Target, a universal stress protein from Thermodesulfobacteriota: MNLISKILAPIDCSEASINALNYAIKIAKKHRAELTVLYVVSYLKGTGSQAFSKDKGPNLTIKKGAKNQLEESWKSLGENEIEADLVVEYGDPFTEIMRCAKSKKNDVIVMGSHGRTGLMHVVMGSVAEKVVRYSPIPVLVVKDESHDLFQKFDYEYDLHKQY

Starting design, a 90-residue minibinder: MRRRRRRRRRRVFYLFFDLDGKSPVAFAIAHRYDDDDDDDRDRVIDFLYELVKDLFDIFGGNDDDLDDIRDLLAEAIPDNGDKLSLELER

Backbone model:
Amino acid sequence: MNLISKILAPIDCSEASINALNYAIKIAKKHRAELTVLYVVSYLKGTGSQAFSKDKGPNLTIKKGAKNQLEESWKSLGENEIEADLVVEYGDPFTEIMRCAKSKKNDVIVMGSHGRTGLMHVVMGSVAEKVVRYSPIPVLVVKDESHDLFQKFDYEYDLHKQY
Amino acid sequence: MRRRRRRRRRRVFYLFFDLDGKSPVAFAIAHRYDDDDDDDRDRVIDFLYELVKDLFDIFGGNDDDLDDIRDLLAEAIPDNGDKLSLELER
Repeated sequence: MNLISKILAPIDCSEASINALNYAIKIAKKHRAELTVLYVVSYLKGTGSQAFSKDKGPNLTIKKGAKNQLEESWKSLGENEIEADLVVEYGDPFTEIMRCAKSKKNDVIVMGSHGRTGLMHVVMGSVAEKVVRYSPIPVLVVKDESHDLFQKFDYEYDLHKQY
Repeated sequence: MRRRRRRRRRRVFYLFFDLDGKSPVAFAIAHRYDDDDDDDRDRVIDFLYELVKDLFDIFGGNDDDLDDIRDLLAEAIPDNGDKLSLELER
């Protein structure tokens, strides 16, 4: 039985998320795993008054644009050895990632530590933090730059404070 | 109802790979397991080992460390388990 067979790669089409997708692709190739690339378009995180607000959802132009953006991001990687399931969803990224993982029965999530608003002084973005905290399946978070913040002290972290 | 139940634990592992002696790639791997279930613990160790081995094979790393990786993972997930809840922020 292959332990890694159904990979979910959430992206927001940022450079950091595409870099993490590259790792997901290489893992998928090695295991001949199914790869789902999920682009979640967040209308709750924009300017608050976007044309596809929470009441009306995205119109056809927004849907075509998001699909094109996902397809262009995929094509730009030049991958021709595997096919990915390219999925676009609309809403809260954490919620849609968890829903997709459950629906497709993914066995691992591979994602970037930061998304489109990447704050370099923050160890992990809010979406990745929630996914790591609440995911019932393993989560591999990929960070492009070396930071000692991820290393050697995490096992002693805050045990006293948790109690 | 009063029967003792061990909660599934969340463990976050931070992996650091030295790719070709230059800028390394850092990974955080989160996994949940039941520390009273030896089969569940072994499955987590197997999964982490396969993932680390994949990263060695795909992205490079120091192959001399690979033979010890499974033992290192087993030390990080002991049978009677550390019951930590980790918050990932700096």

At the start, the binder's second strand pairs with the target's backbone at Val139, Val141 and Lys143. Binder Phe27, Ile29, Phe47 and Leu51 cover a hydrophobic patch that includes target Pro138 and Leu140, and the binder's first helix runs past target Tyr23, Lys26, Lys30 and His31. All structures here, and all gains, losses and ties in binding, are computed rather than measured. Every edit is made to the binder, on the current lead, which is initially the starting design.

## Design 1: Arg3→Trp

Arg3 sits in a loop and has no steady contact with the target. With Trp there, predicted binding stays put, and the edit is not kept. The tryptophan finds no partner either, although the pose shifts and binder Leu55 reaches target Leu140.

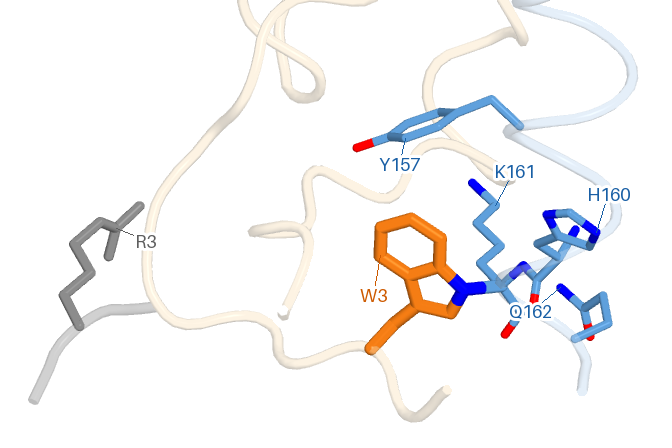
Arg3→Trp near target Tyr157, His160, Lys161 and Gln162, with the old side chain gray, the new one orange and target residues blue. The close-ups each come from a single predicted structure, whose polar contacts are dashed; the text follows the consensus of the predictions, so the two can differ.

## Design 2: Leu86→Asp/Arg90→Asn

Neither Leu86, in the third strand, nor the terminal Arg90 holds a contact. One would expect this variant to bind about as tightly as the current lead, which stays. Both new residues remain unengaged. In a shifted pose, the changes elsewhere include a new salt bridge from binder Arg11 to target Glu156 and the loss of binder Pro24's contact with target Ser146.

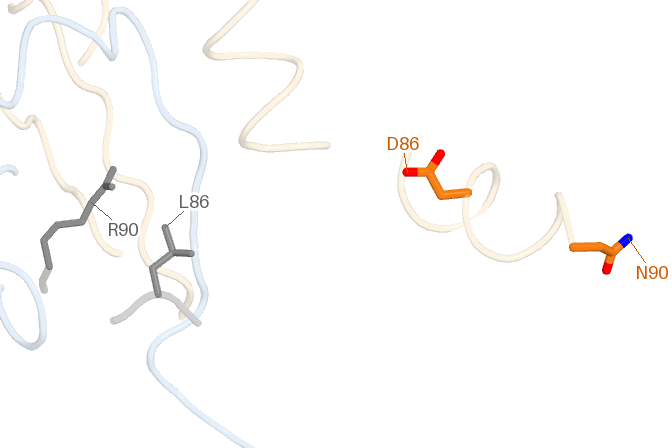
Leu86→Asp/Arg90→Asn, with no target residue close enough to draw.

## Design 3: Asp54→Trp

Asp54, in the first helix, lies against target Lys30 and His31, forming a salt bridge with one and a hydrogen bond with the other. The edit is predicted to make a poorer binder and is dropped. The variant cannot be placed on the target with confidence, so its contacts are unknown. Probably a bulky, uncharged ring cannot stand in for the carboxylate at this polar spot.

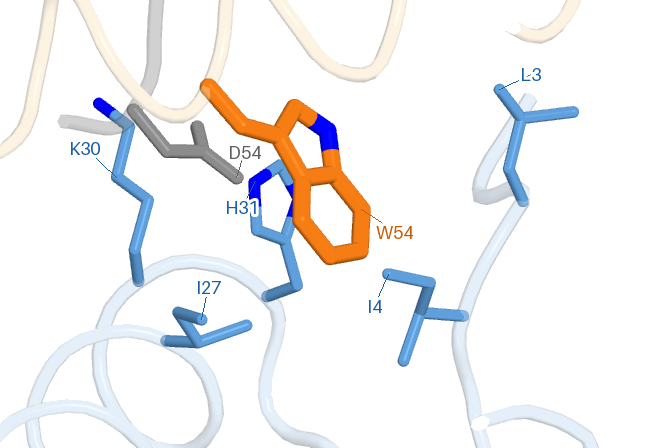
Asp54→Trp with target Leu3, Ile4, Ile27, Lys30 and His31.

## Design 4: Tyr14→Trp

Tyr14, in the first strand, rests on target Phe150. Introducing Trp leaves the modelled affinity about the same, so the current lead stands. The pose shifts, the new ring meets target Met124 and Phe153, and binder Leu55 again reaches target Leu140. One hydrophobic contact seems to have been traded for others of similar worth.

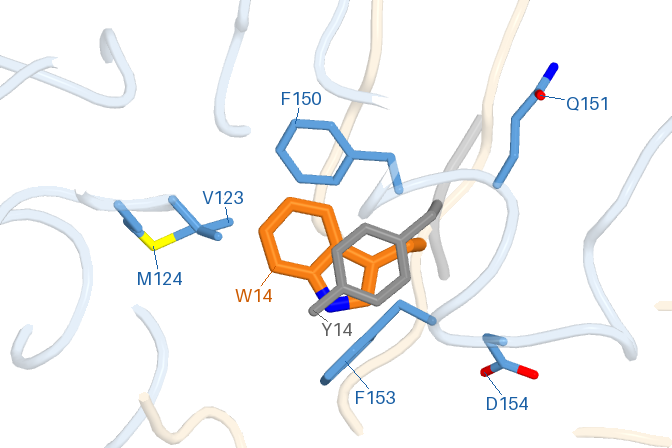
Tyr14→Trp with target Met124, Phe150 and Phe153.

## Design 5: Phe59→Leu

Phe59, at the end of the first helix, packs against target Tyr23. With Leu, predicted binding goes up, and this becomes the current lead. Leu59 only grazes target Tyr23, but the pose shifts and binder Leu55 now touches both Tyr23 and Leu140 of the target. The smaller side chain may let the helix settle more comfortably. The Leu140 contact alone is an unlikely explanation, since it also appears in designs 1 and 4.

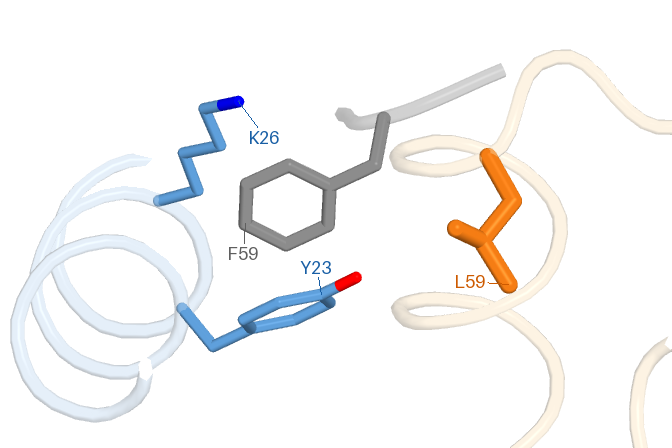
Phe59→Leu with target Tyr23 and Lys26.

## Design 6: Glu89→Tyr

Glu89, in the third strand, only brushes target Gln162. One would expect the Tyr variant to bind more tightly, and it takes over as the current lead. Tyr89 makes just a glancing contact with target His160, too little to explain the gain. Tyrosine favors strands more than glutamate does, so it may steady this edge of the binder.

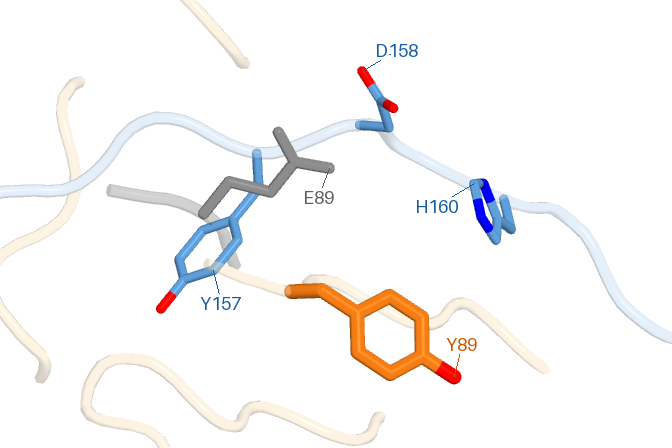
Glu89→Tyr with target Tyr157, Asp158 and His160.

## Design 7: Glu50→Val

Glu50, in the first helix, lightly touches target Leu3, Ile4 and His31. The edit is predicted to leave binding much as it is and is not kept. Val50 makes the same faint contacts, probably too far from the target's aliphatic side chains for its hydrophobicity to pay off.

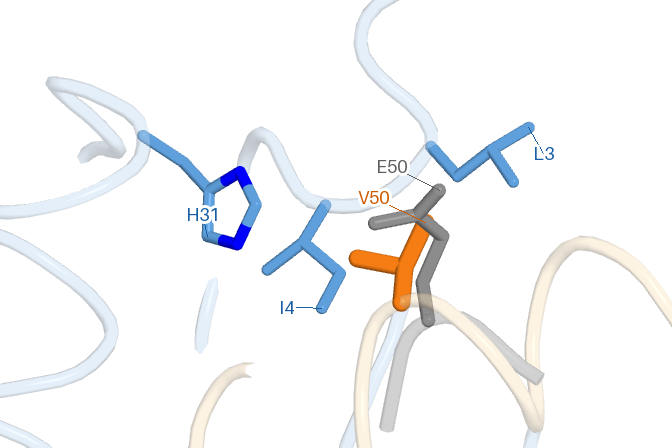
Glu50→Val with target Leu3, Ile4 and His31.

## Design 8: Asp65→Met

Asp65, in the second helix, has no lasting target contact. Introducing Met leaves the computed affinity about level, and the current lead stays. Met65 packs against target Tyr163 and makes a backbone hydrogen bond with it. That residue ends the target chain and may be too mobile for one more contact to be worth much.

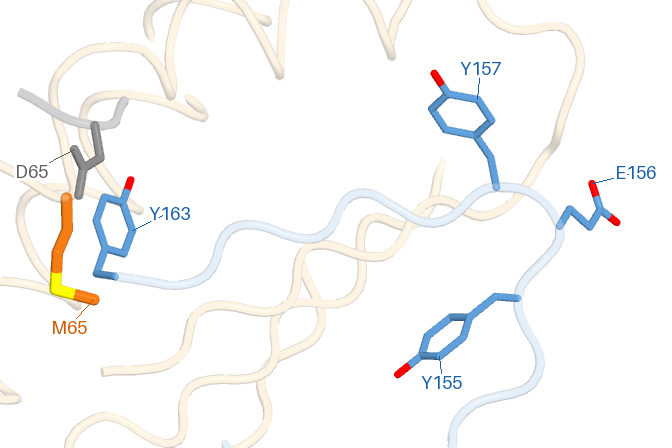
Asp65→Met with target Tyr155, Glu156, Tyr157 and Tyr163.

## Design 9: Asp65→Val

The same unengaged Asp65 now becomes Val. Predicted binding holds steady, and Asp is retained. Val65 forms no steady contact. With acidic, long and branched side chains all faring alike, the position appears tolerant.

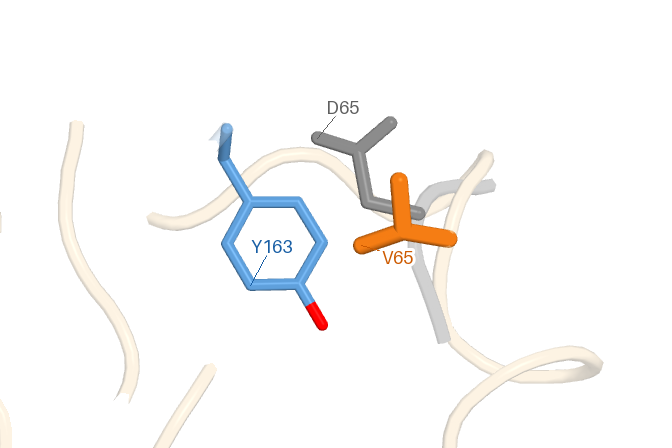
Asp65→Val with target Tyr163.

## Design 10: Arg10→Gln/Asp57→Ala

Arg10, in the first strand, lies against target Arg133, while Asp57, in the first helix, forms a salt bridge with target Lys30. One would expect this variant to bind more tightly, and it becomes the current lead.

Gln10 hydrogen-bonds to the target backbone at Val132 and Ser135. Ala57 hardly reaches target Lys30, which now pairs with binder Asp54 and Asp63. Binder Tyr14 gains target Tyr155, while binder Arg32 loses a hydrogen bond to the backbone of target Arg133. Replacing an arginine that faces another arginine may ease repulsion, and the other aspartates may cover for Asp57, but neither edit is tested alone.

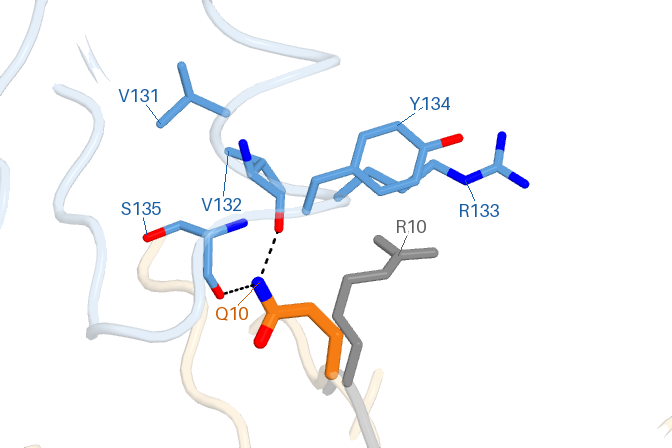
Arg10→Gln with target Val132, Arg133, Tyr134 and Ser135.

## Design 11: Arg3→Trp

The edit from design 1 returns on the current lead, where Arg3 still has no steady partner. It is predicted to make a poorer binder and is dropped. Trp3 stays unengaged, yet three binder–target contacts vanish: Gln10 with the Ser135 backbone, Phe56 with Tyr163, and Asp63 with Lys30. Binder Arg32 regains the target Arg133 backbone and binder Tyr89 settles on target His160, apparently without compensating. The effect seems indirect and dependent on the rest of the sequence.

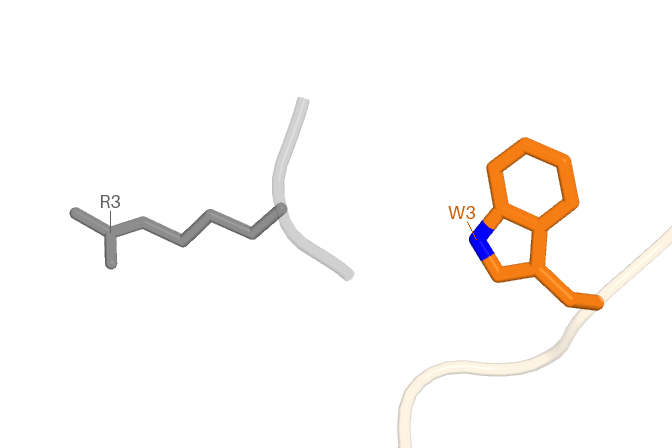
Arg3→Trp, with no target residue near enough to show.

## Design 12: Ala28→Leu

Ala28, in the second strand, pairs through its backbone with target Val141. Introducing Leu leaves the modelled affinity essentially unchanged, so Ala stays. Leu28 keeps the pairing and adds packing against target Val132 and Val141, while binder Leu84 loses target Leu159. There is room for a larger side chain, but the gain and loss may cancel.

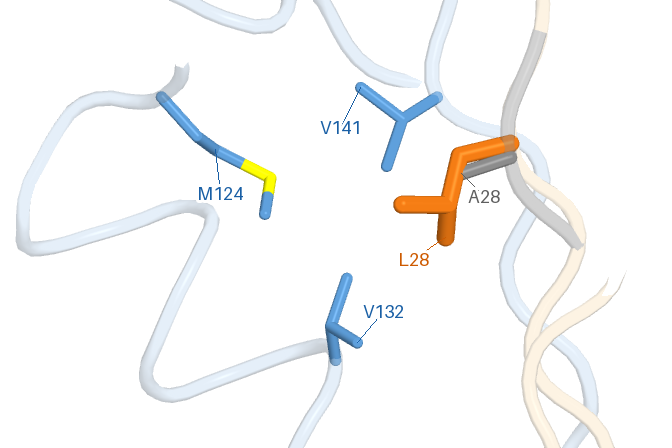
Ala28→Leu with target Met124, Val132 and Val141.

## Design 13: Arg3→Trp/Phe13→Asn

Neither Arg3 nor Phe13, in the first strand, makes steady contact with the target. Predicted binding falls sharply, and the pair is discarded. The new residues make no contacts, the pose shifts, and binder Tyr14, Phe56 and Asp63 lose target Tyr155, Tyr163 and Lys30, respectively. The drop exceeds that from Arg3→Trp alone, suggesting that Phe13 supports the binder's own fold in a way a small polar residue cannot.

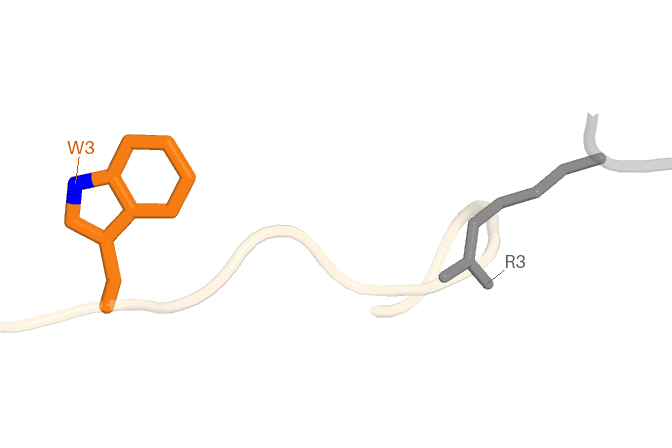
Arg3→Trp from this pair, with no target residue in drawing range.

## Design 14: Arg3→Trp/Ile77→Val

Arg3 and Ile77 are both loop residues without steady target contacts. One would expect this variant to bind more weakly, and the current lead stays. Neither replacement engages the target. Binder Val25 gains target Glu145, but binder Tyr14, Asp63 and Ile69 lose target Tyr155, Lys30 and Lys161, respectively. Arg3→Trp alone gives a similar predicted decline, so Ile77→Val need not be responsible.

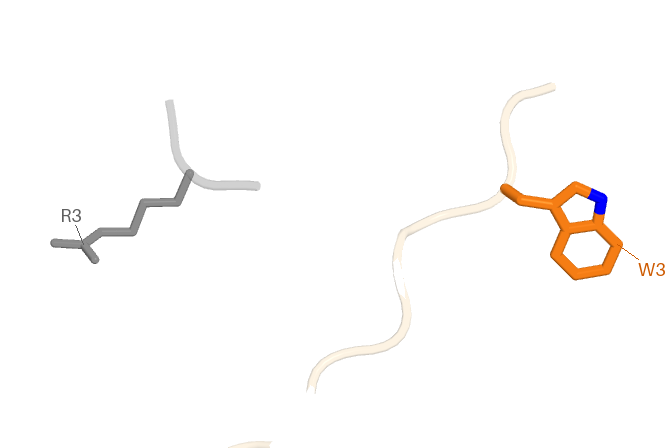
Arg3→Trp from this pair, with no target residue close enough to appear.

## Design 15: Phe16→Leu

Phe16, in the first strand, touches target Gln151 in the starting design but has no steady contact in the current lead. The edit is predicted to leave binding about the same and is not kept. Leu16 is equally unengaged, so the ring seems dispensable.

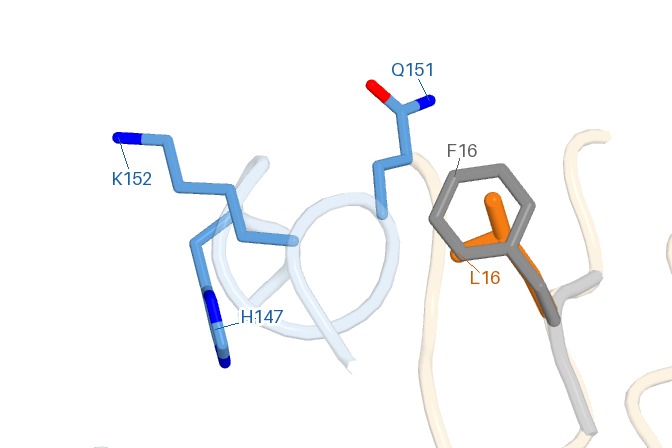
Phe16→Leu with target His147, Gln151 and Lys152.

## Design 16: Leu59→Tyr

Leu59 just grazes target Tyr23. Introducing Tyr decreases the computed affinity, and Leu stays. Tyr59 holds no steady contact, although binder Arg32 regains the target Arg133 backbone. Leu has now outperformed both Phe and Tyr, suggesting that this helix end suits a compact aliphatic side chain better than a ring.

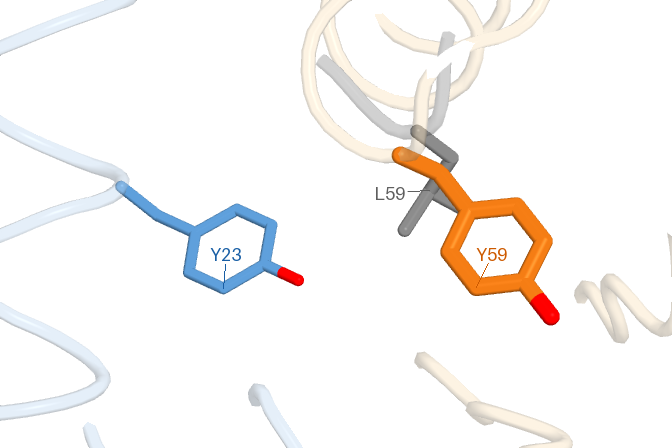
Leu59→Tyr with target Tyr23.

## Design 17: Leu88→Phe

Leu88, in the third strand, packs against target Lys161 and Tyr163. With Phe, predicted binding stays put, and the current lead is unchanged. The ring keeps both contacts, while binder Ala76 loses target Leu159. Either hydrophobic side chain seems adequate here.

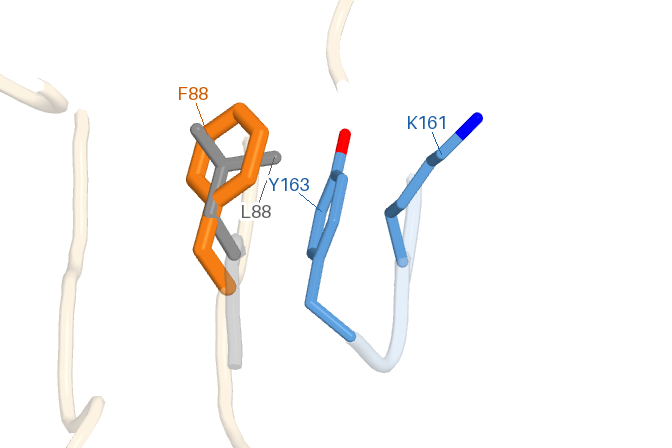
Leu88→Phe with target Lys161 and Tyr163.

## The final design

The best overall is design 10, carrying Arg10→Gln/Asp57→Ala/Phe59→Leu/Glu89→Tyr. It is predicted to bind far better than the starting design, and its interface is modelled with confidence.

Final sequence: MRRRRRRRRQRVFYLFFDLDGKSPVAFAIAHRYDDDDDDDRDRVIDFLYELVKDLFAILGGNDDDLDDIRDLLAEAIPDNGDKLSLELYR

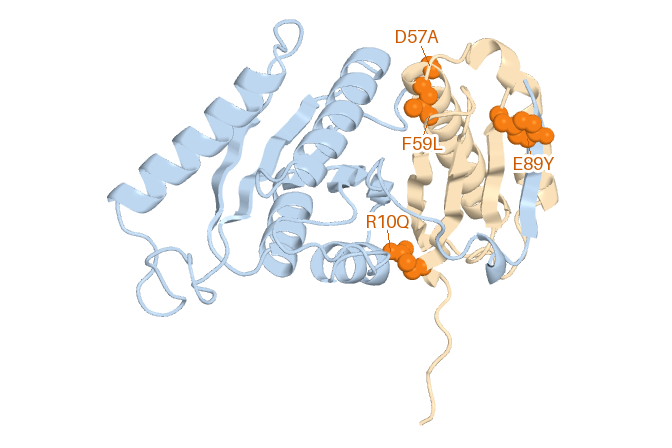
The final complex, with the target pale blue, the binder pale orange and the side chains that differ from the start as orange spheres.

## What this target wants

The predictions favor a binder that pairs strands with the target in two places. Binder Ala26, Ala28 and Ala30 hydrogen-bond to target Lys143, Val141 and Val139, while binder Ser85, Glu87 and Tyr89 run along the target's tail from Tyr157 to Tyr163. Hydrophobic side chains accompany both. Binder Phe27, Ile29, Phe47, Leu51 and Leu55 cover target Tyr23, Pro138 and Leu140, and binder Phe56, Leu66, Ile69, Leu84 and Leu88 cradle the tail. Most of these positions are untested by edits.

Among the edited binder positions, the predictions favor Asp at 54, facing target Lys30 and His31, Leu at 59 and Tyr at 89. They also favor the combination of a neutral hydrogen-bonding Gln at 10, near target Arg133, with Ala at 57. Positions 14, 16, 28, 50, 65 and 88 accept the alternatives tried without predicted gain, even where contacts are added.

The predictions argue against Trp at 54, an aromatic ring at 59, and Trp at 3 in the final sequence, especially with Asn at 13. Even residues that never hold the target can change how the rest of the binder is modelled to meet it.